# Shaping a minibinder for a SecDF head subdomain protein

The target is a SecDF P1 head subdomain-containing protein from Lysobacter capsici, and its partner is a 66-residue minibinder.

Target sequence: MRAIEASGARGRVHRLACKVLLPTLIGLLLTSTGCQLMTGGDATALIPPNPDLNFRILHTEPCTGCREFHEPGNPMTFYGLPRRVIRAEDIVGLRRYEQHGEEGIVLRFVPAADAKIRNLSQGNIGKQMAVMIGDEPVRISTIQSAFSGAMVITGYTLPQREALFQRMTSAAAKDAKSAAAE

Starting binder sequence: QRNIIRAPTPDSKDPKELIRDLGILLVMVFPEATDEDLKAFDEYLDGLSFEEMKEVFRELEREFEQ

Structure prediction before any mutation:
């Protein structure tokens, strides 16, 4: 049966990864309490990005060829060129994160994008990055540190995180297309 | 700096921040980790020294990079 084979094989691979870590401090903890409880574990818990998801670097001063960007509820104006520094094809997927009073989104990037994203983030610490769906800015965040391979976006309330996550995944794109058809 | 984009780091001087960042790194390595798994990981970390937690971070970081 397809469900049994898929669940068993992928579950065994993930549980093997936990057991491979048994000689380490992480493996001991996961064996005693956690690995048995990961019963619904698929090979990926990441949700694919909205195909129109992209990111752009913003500035606080006007610039030639820049457009104005606003975040709802934020009176500050930002300015950005149309260059999409991170695109949906750079992203494996997204996952929610909720712990230690933090409502966040974790994004994982494809390995081929590692050098680009490392250089991008290192060169722009302290600058803002717009989370875009197509040409629509959805949220603006500050690059606090360099990253590659993955990043975390935090600082939201739960409703804000949920709205953002839906827009960044394929459900938000379907809603936007439906509205445009009307 | 309300809304931020960052990576987890072992370099924080506050143990609470290191524990938070270890949890983020854990879900980067194991995206299927549940809230119960994260709670168990927090309990495990609670028994470690600050330097031991940094070593766990480096181990997870190695796993993520593979």
């Amino acid at each position: 049966m397809r469900a049994i084979e898929a669940s068993g094989a992928r579950g065994r691979v993930h549980r093997l990864a936990c057991k491979v870590l048994l000689p380490t401090l992480i493996g001991l903890l996961l064996t005693s309490t956690g690995c048995q409880l990961m019963t619904g574990g698929d090979a990926t818990a990441l949700i694919p990005p909205n195909p129109d998801l992209n990111f752009r670097i913003l500035h606080t001063e006007p610039c030639t060829g820049c457009r104005e960007f606003h975040e709802p509820g934020n009176p500050m104006t930002f300015y950005g060129l149309p260059r999409r520094v991170i695109r949906a094809e750079d992203i494996v997927g997204l996952r929610r994160y909720e712990q230690h009073g933090e409502e966040g989104i974790v994004l994982r990037f494809v390995p081929a994008a590692d050098a680009k994203i490392r250089n991008l983030s290192q060169g722009n610490i302290g600058k803002q990055m717009a989370v875009m769906i197509g040409d629509e800015p959805v949220r603006i965040s500050t690059i606090q540190s360099a990253f590659s391979g993955a990043m975390v976006i935090t600082g939201y309330t739960l409703p804000q995180r949920e709205a953002l996550f839906q827009r960044m995944t394929s459900a938000a794109a379907k809603d936007a297309k439906s509205a445009a058809a009307e | 700096q309300r809304n931020i984009i960052r990576a987890p780091t072992p370099d924080s001087k506050d143990p609470k921040e290191l524990i938070r960042d270890l949890g983020i790194l854990l879900v980067m390595v194991f995206p299927e980790a549940t809230d119960e798994d994260l709670k168990a990981f927090d309990e495990y970390l609670d028994g470690l020294s600050f330097e031991e937690m940094k070593e766990v971070f480096r181990e997870l970081e190695r796993e993520f990079e593979q």

The site centers on the target's strands. The binder's short strand pairs with the target backbone around Thr142 and Val152, its first helix lies across target Arg95, Tyr97 and Val106, and its later helices reach toward the target's N-terminal region. All structures and binding outcomes here are predictions, with no laboratory measurement behind them.

## The strand and the loop after the first helix

Problem: What does I4T, in the binder's strand, do to the starting design?

Solution: The modelled interaction stays about the same, so the start remains the running best. Like isoleucine, threonine touches target Gln144 and pairs with the backbone of target Thr154. It adds a hydrogen bond to Thr154, but the pose shifts and contacts elsewhere lapse, perhaps cancelling any benefit.

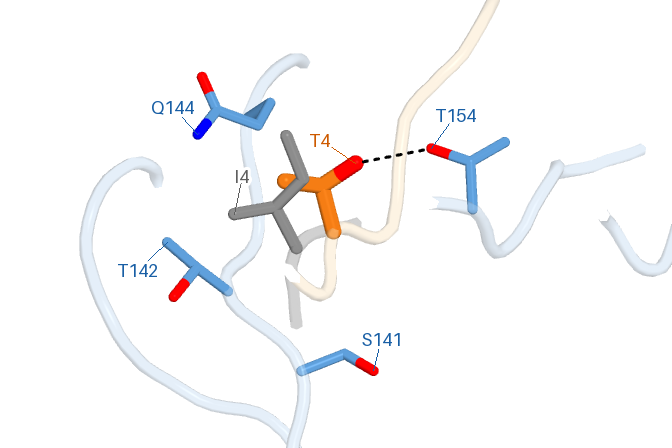
I4T beside target Gln144 and Thr154, with the old side chain gray, the new one orange and target residues blue. The close-ups each come from a single predicted structure, whose polar contacts are dashed; the text goes by what most predictions agree on, which may be fewer bonds.

Problem: How does P31V, in the loop after the first helix, fare?

Solution: It is strongly disfavored by the calculation. Binder Pro31 rests against target Leu46, and its backbone hydrogen-bonds to target Arg95. With valine, the binder cannot be placed reliably. Proline's ring may hold the loop in the shape these contacts need.

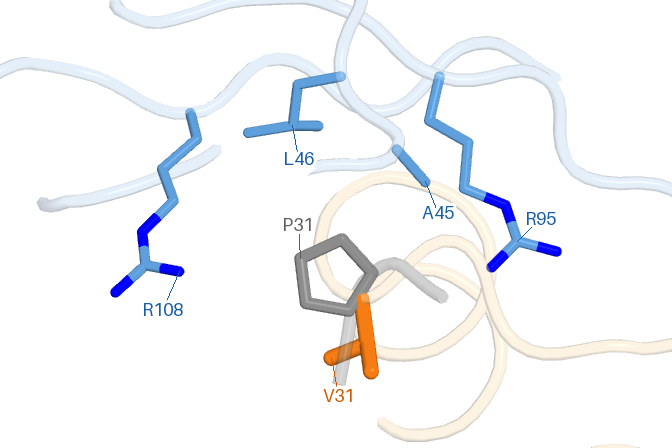
P31V overlaid on the earlier pose, near target Leu46 and Arg95.

Problem: What if the strand carries I4V?

Solution: Predicted binding is essentially unchanged, and the mutation is not kept. Valine preserves the contact with target Gln144 and the pairing with Thr154, though some packing elsewhere disappears. Isoleucine, threonine and valine are all beta-branched and suit strands, which may be what matters here.

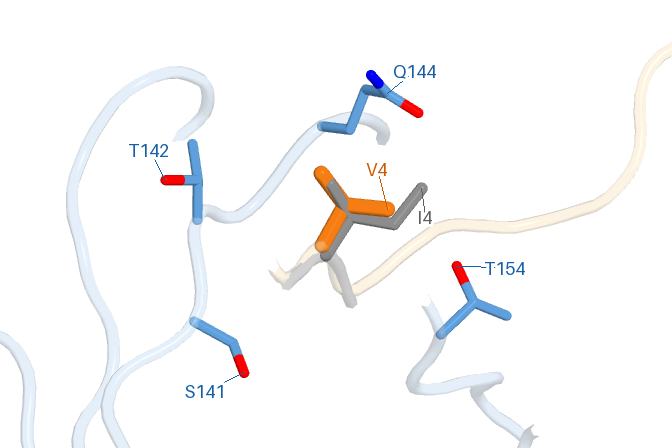
I4V beside target Gln144 and Thr154.

## The helices and their connecting loop

Problem: What follows from Y44K, in the second helix?

Solution: The modelled interaction holds roughly level, and the running best stands. Binder Tyr44 lies against target Leu25 and Leu29, whereas lysine finds no lasting partner. That aromatic packing seems dispensable in this design.

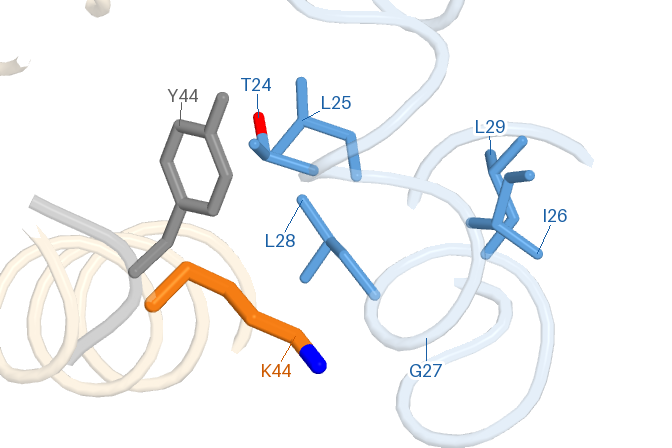
Y44K near target Leu25, Ile26 and Leu29.

Problem: What happens when R2P near the N-terminus, A33V in the loop and D37E in the second helix come together?

Solution: The calculation heavily disfavors the set, and no dependable pose emerges. Beforehand, binder Arg2 grazes target Thr154 and Gly155, the Ala33 backbone bonds to target Arg95, and Asp37 touches target Met38. This design alone cannot tell us which mutation is responsible.

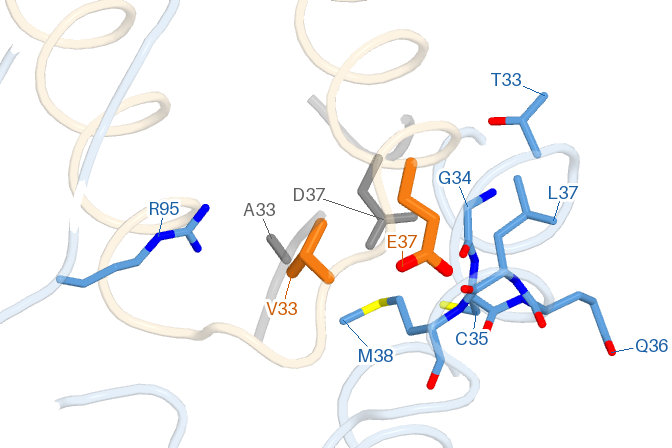
D37E and A33V overlaid on the earlier pose, near target Met38 and Arg95.

Problem: How does the loop respond to P31E?

Solution: The modelled interaction gets much weaker. The arrangement that sets proline against target Leu46 and Arg95 gives way to an uncertain pose. Since both a nonpolar and a charged replacement fail, losing proline itself is the likely cause.

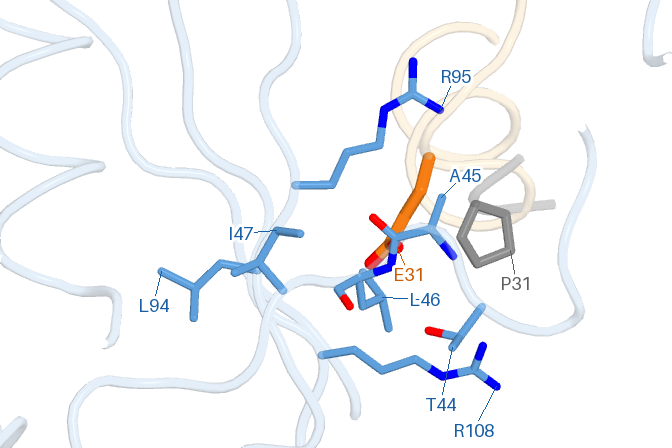
P31E overlaid on the earlier pose, near target Leu46, Arg95 and Arg108.

Problem: What about E32R in the loop, F41M in the second helix and F64D in the third?

Solution: Together they are sharply disfavored by the calculation, leaving no trustworthy placement. In the running best, Glu32 meets target Met38, Phe41 meets target Leu29, and Phe64 covers target Arg108, Gly149 and Ala150. Trading that last ring for a small charged group could be costly, but its effect is not isolated.

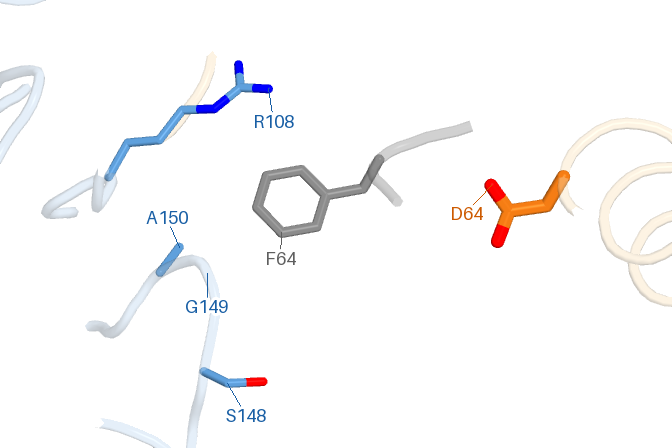
F64D overlaid on the earlier pose, near target Arg108, Gly149 and Ala150.

Problem: What does V27D do in the first helix?

Solution: A far weaker modelled interaction results. Binder Val27 nestles among target Arg95, Tyr97 and Val106, while the aspartate design has no well-defined pose. Despite the nearby arginine, this patch probably needs nonpolar surface, since stripping water from a carboxylate is expensive.

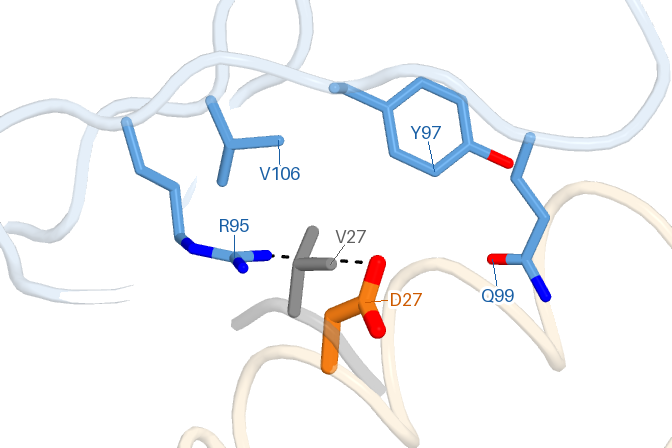
V27D among target Arg95, Tyr97 and Val106.

Problem: How does D35E, early in the second helix, compare?

Solution: The calculation favors it, and it becomes the running best. Aspartate only brushes target Glu98, and glutamate makes no steady contact. However, the pose shifts: binder Leu38 gains a backbone hydrogen bond to target Gln99, Tyr44 meets target Leu21, and Val56 leaves target Ile26. The benefit may therefore be indirect.

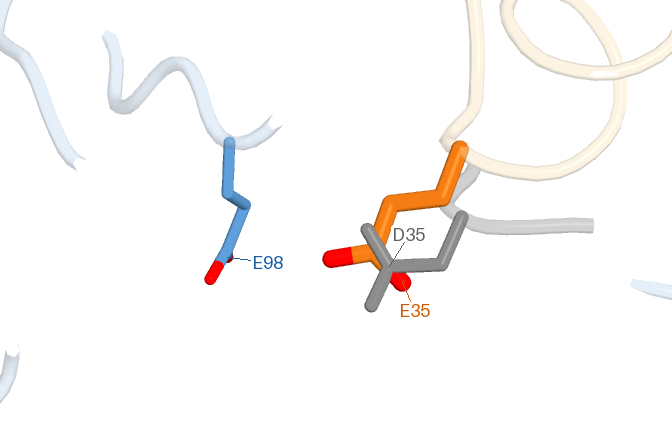
D35E near target Glu98.

Problem: With Glu35 in place, what does the loop mutation A33V do alone?

Solution: The modelled interaction gets much stronger, and valine is carried forward. Both residues make the same backbone hydrogen bond to target Arg95, so the contacts do not explain the gain. The earlier failure alongside R2P and D37E presumably reflects those companions or the absence of Glu35.

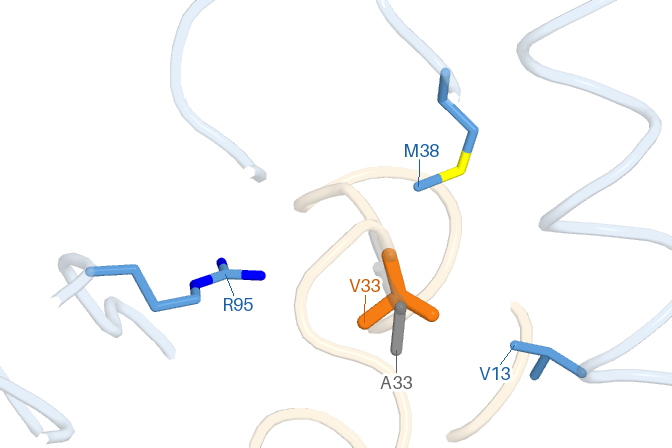
A33V near target Val13, Met38 and Arg95.

Problem: What does Y44E bring to the second helix?

Solution: It is strongly disfavored by the calculation and is dropped. Binder Tyr44 now touches target Cys18; glutamate holds no stable contact, and the pose moves. Lysine is tolerated earlier despite also losing contact, so either negative charge is the trouble or tyrosine matters more in this running best.

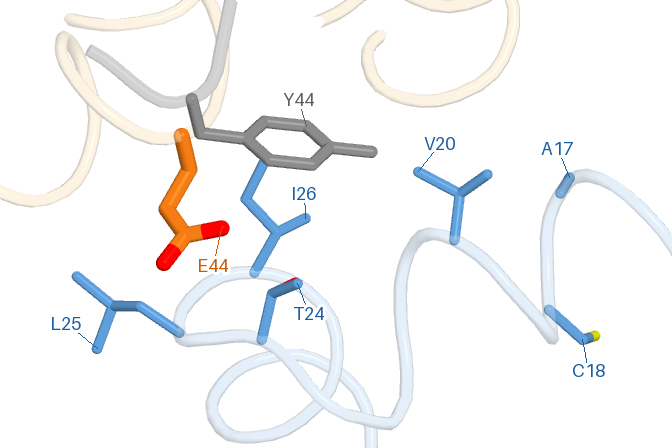
Y44E near target Ala17, Cys18 and Leu25.

## The strand, its flanks and the helices near target Gln99

Problem: What comes of combining N3P, I4V and A7M in and around the strand?

Solution: The modelled interaction gets stronger, and all three join the running best. Binder Pro3 retains asparagine's contacts with target Ser141, Thr142 and Tyr156 and adds Gly155. Val4 keeps isoleucine's partners, and Met7, like alanine, touches target Phe147 and bonds through its backbone to target Ser145. The pose shifts, and binder Ile5 loses target Ile153. Since I4V alone is neutral earlier, the flanking mutations may contribute more, but neither is tested separately.

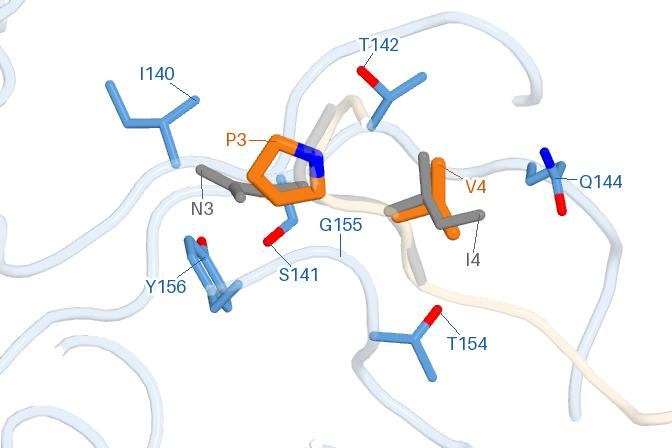
N3P and I4V beside target Ser141, Gln144, Gly155 and Tyr156.

Problem: How does M7V, just past the strand, fare with K39H and D42H in the second helix?

Solution: The calculation disfavors this design by a wide margin. Binder Val7 keeps methionine's partners, but His39 loses lysine's glancing touch on target Gln99. Asp42 hydrogen-bonds to target Gln99 and His100, whereas His42 retains only Gln99. Binder Met28 also loses target Met151 and Val152. These losses plausibly matter, though no single mutation can be blamed.

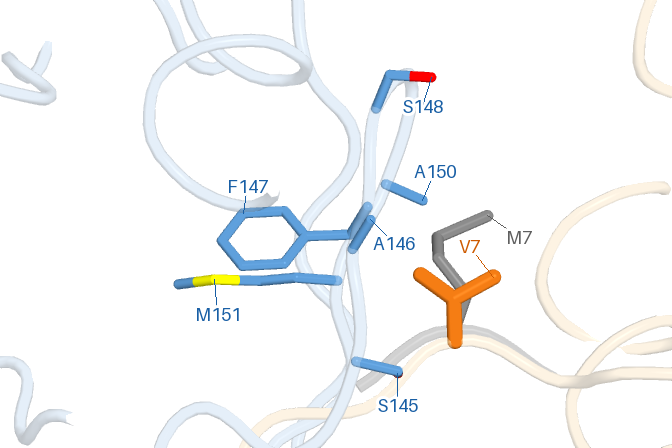
M7V beside target Ser145 and Phe147.

Problem: What is the effect of I5H, within the strand?

Solution: The modelled interaction becomes far weaker, with no reliable pose. Binder Ile5 fits against target Met129, Ser141, Phe147 and Met151 while pairing with the backbone of Thr142 and Gln144. A polar ring probably suits this largely greasy pocket poorly.

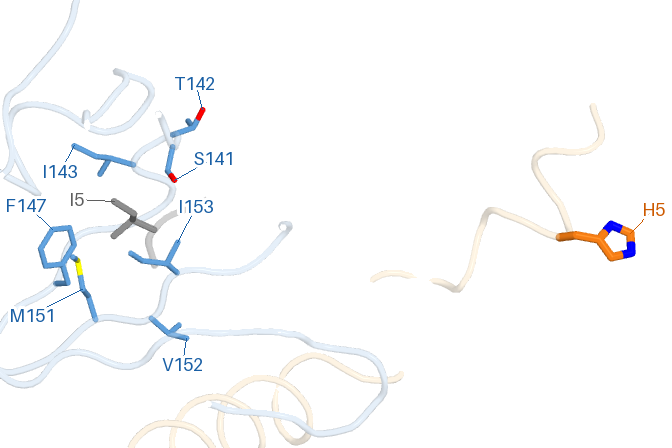
I5H overlaid on the earlier pose, near target Ser141, Phe147 and Met151.

Problem: What happens with G23R in the first helix?

Solution: It is heavily disfavored by the calculation. Glycine scarcely reaches target Tyr97, while arginine lies against it and hydrogen-bonds to Tyr97, Gln99 and the Glu98 backbone. Yet the pose shifts: binder Arg20 loses its backbone bond to target Tyr97, and Pro3 and Arg6 lose target Ser141 and Gln144, respectively. Although binder Ile5 gains packing, the added bulk appears to displace a better overall fit.

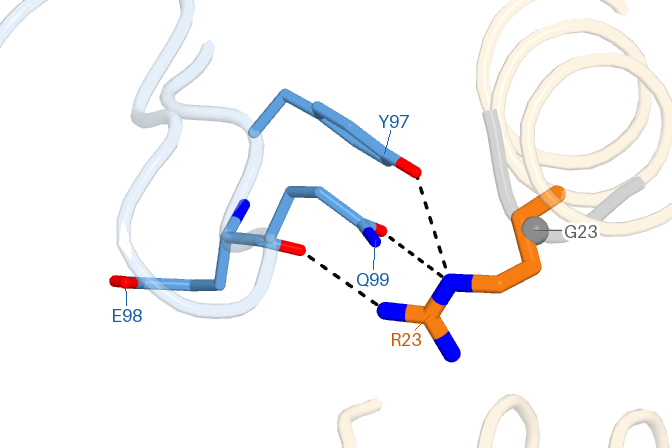
G23R beside target Tyr97, Glu98 and Gln99.

## The whole interface

The overall best design carries N3P, I4V, A7M, A33V and D35E. Its interface is confidently predicted, and its modelled interaction is much stronger than the start's.

Final binder sequence: QRPVIRMPTPDSKDPKELIRDLGILLVMVFPEVTEEDLKAFDEYLDGLSFEEMKEVFRELEREFEQ

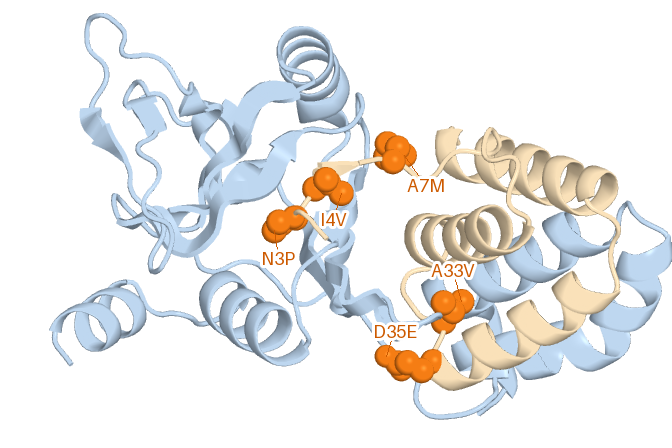
The final complex, with the target pale blue, the binder pale orange and side chains that differ from the start as orange spheres.

What does this target want? The predictions favor a binder strand paired with target Thr142, Gln144, Val152 and Thr154, with nonpolar Ile5 filling the neighboring pocket. Binder position 4 accepts each beta-branched residue tried, and Pro3 and Met7 are favored as a group with Val4.

Beyond the strand, they favor a tiny residue at binder position 23, a nonpolar one at 27, proline at 31, valine at 33 and glutamate at 35. Binder Asp42 and Phe64 look worth keeping, although that evidence comes from combined mutations.

The calculation argues against polar replacements at binder positions 5 and 27, removing Pro31, and glutamate at 44. It also disfavors a bulky arginine at 23, even though that side chain brings new hydrogen bonds.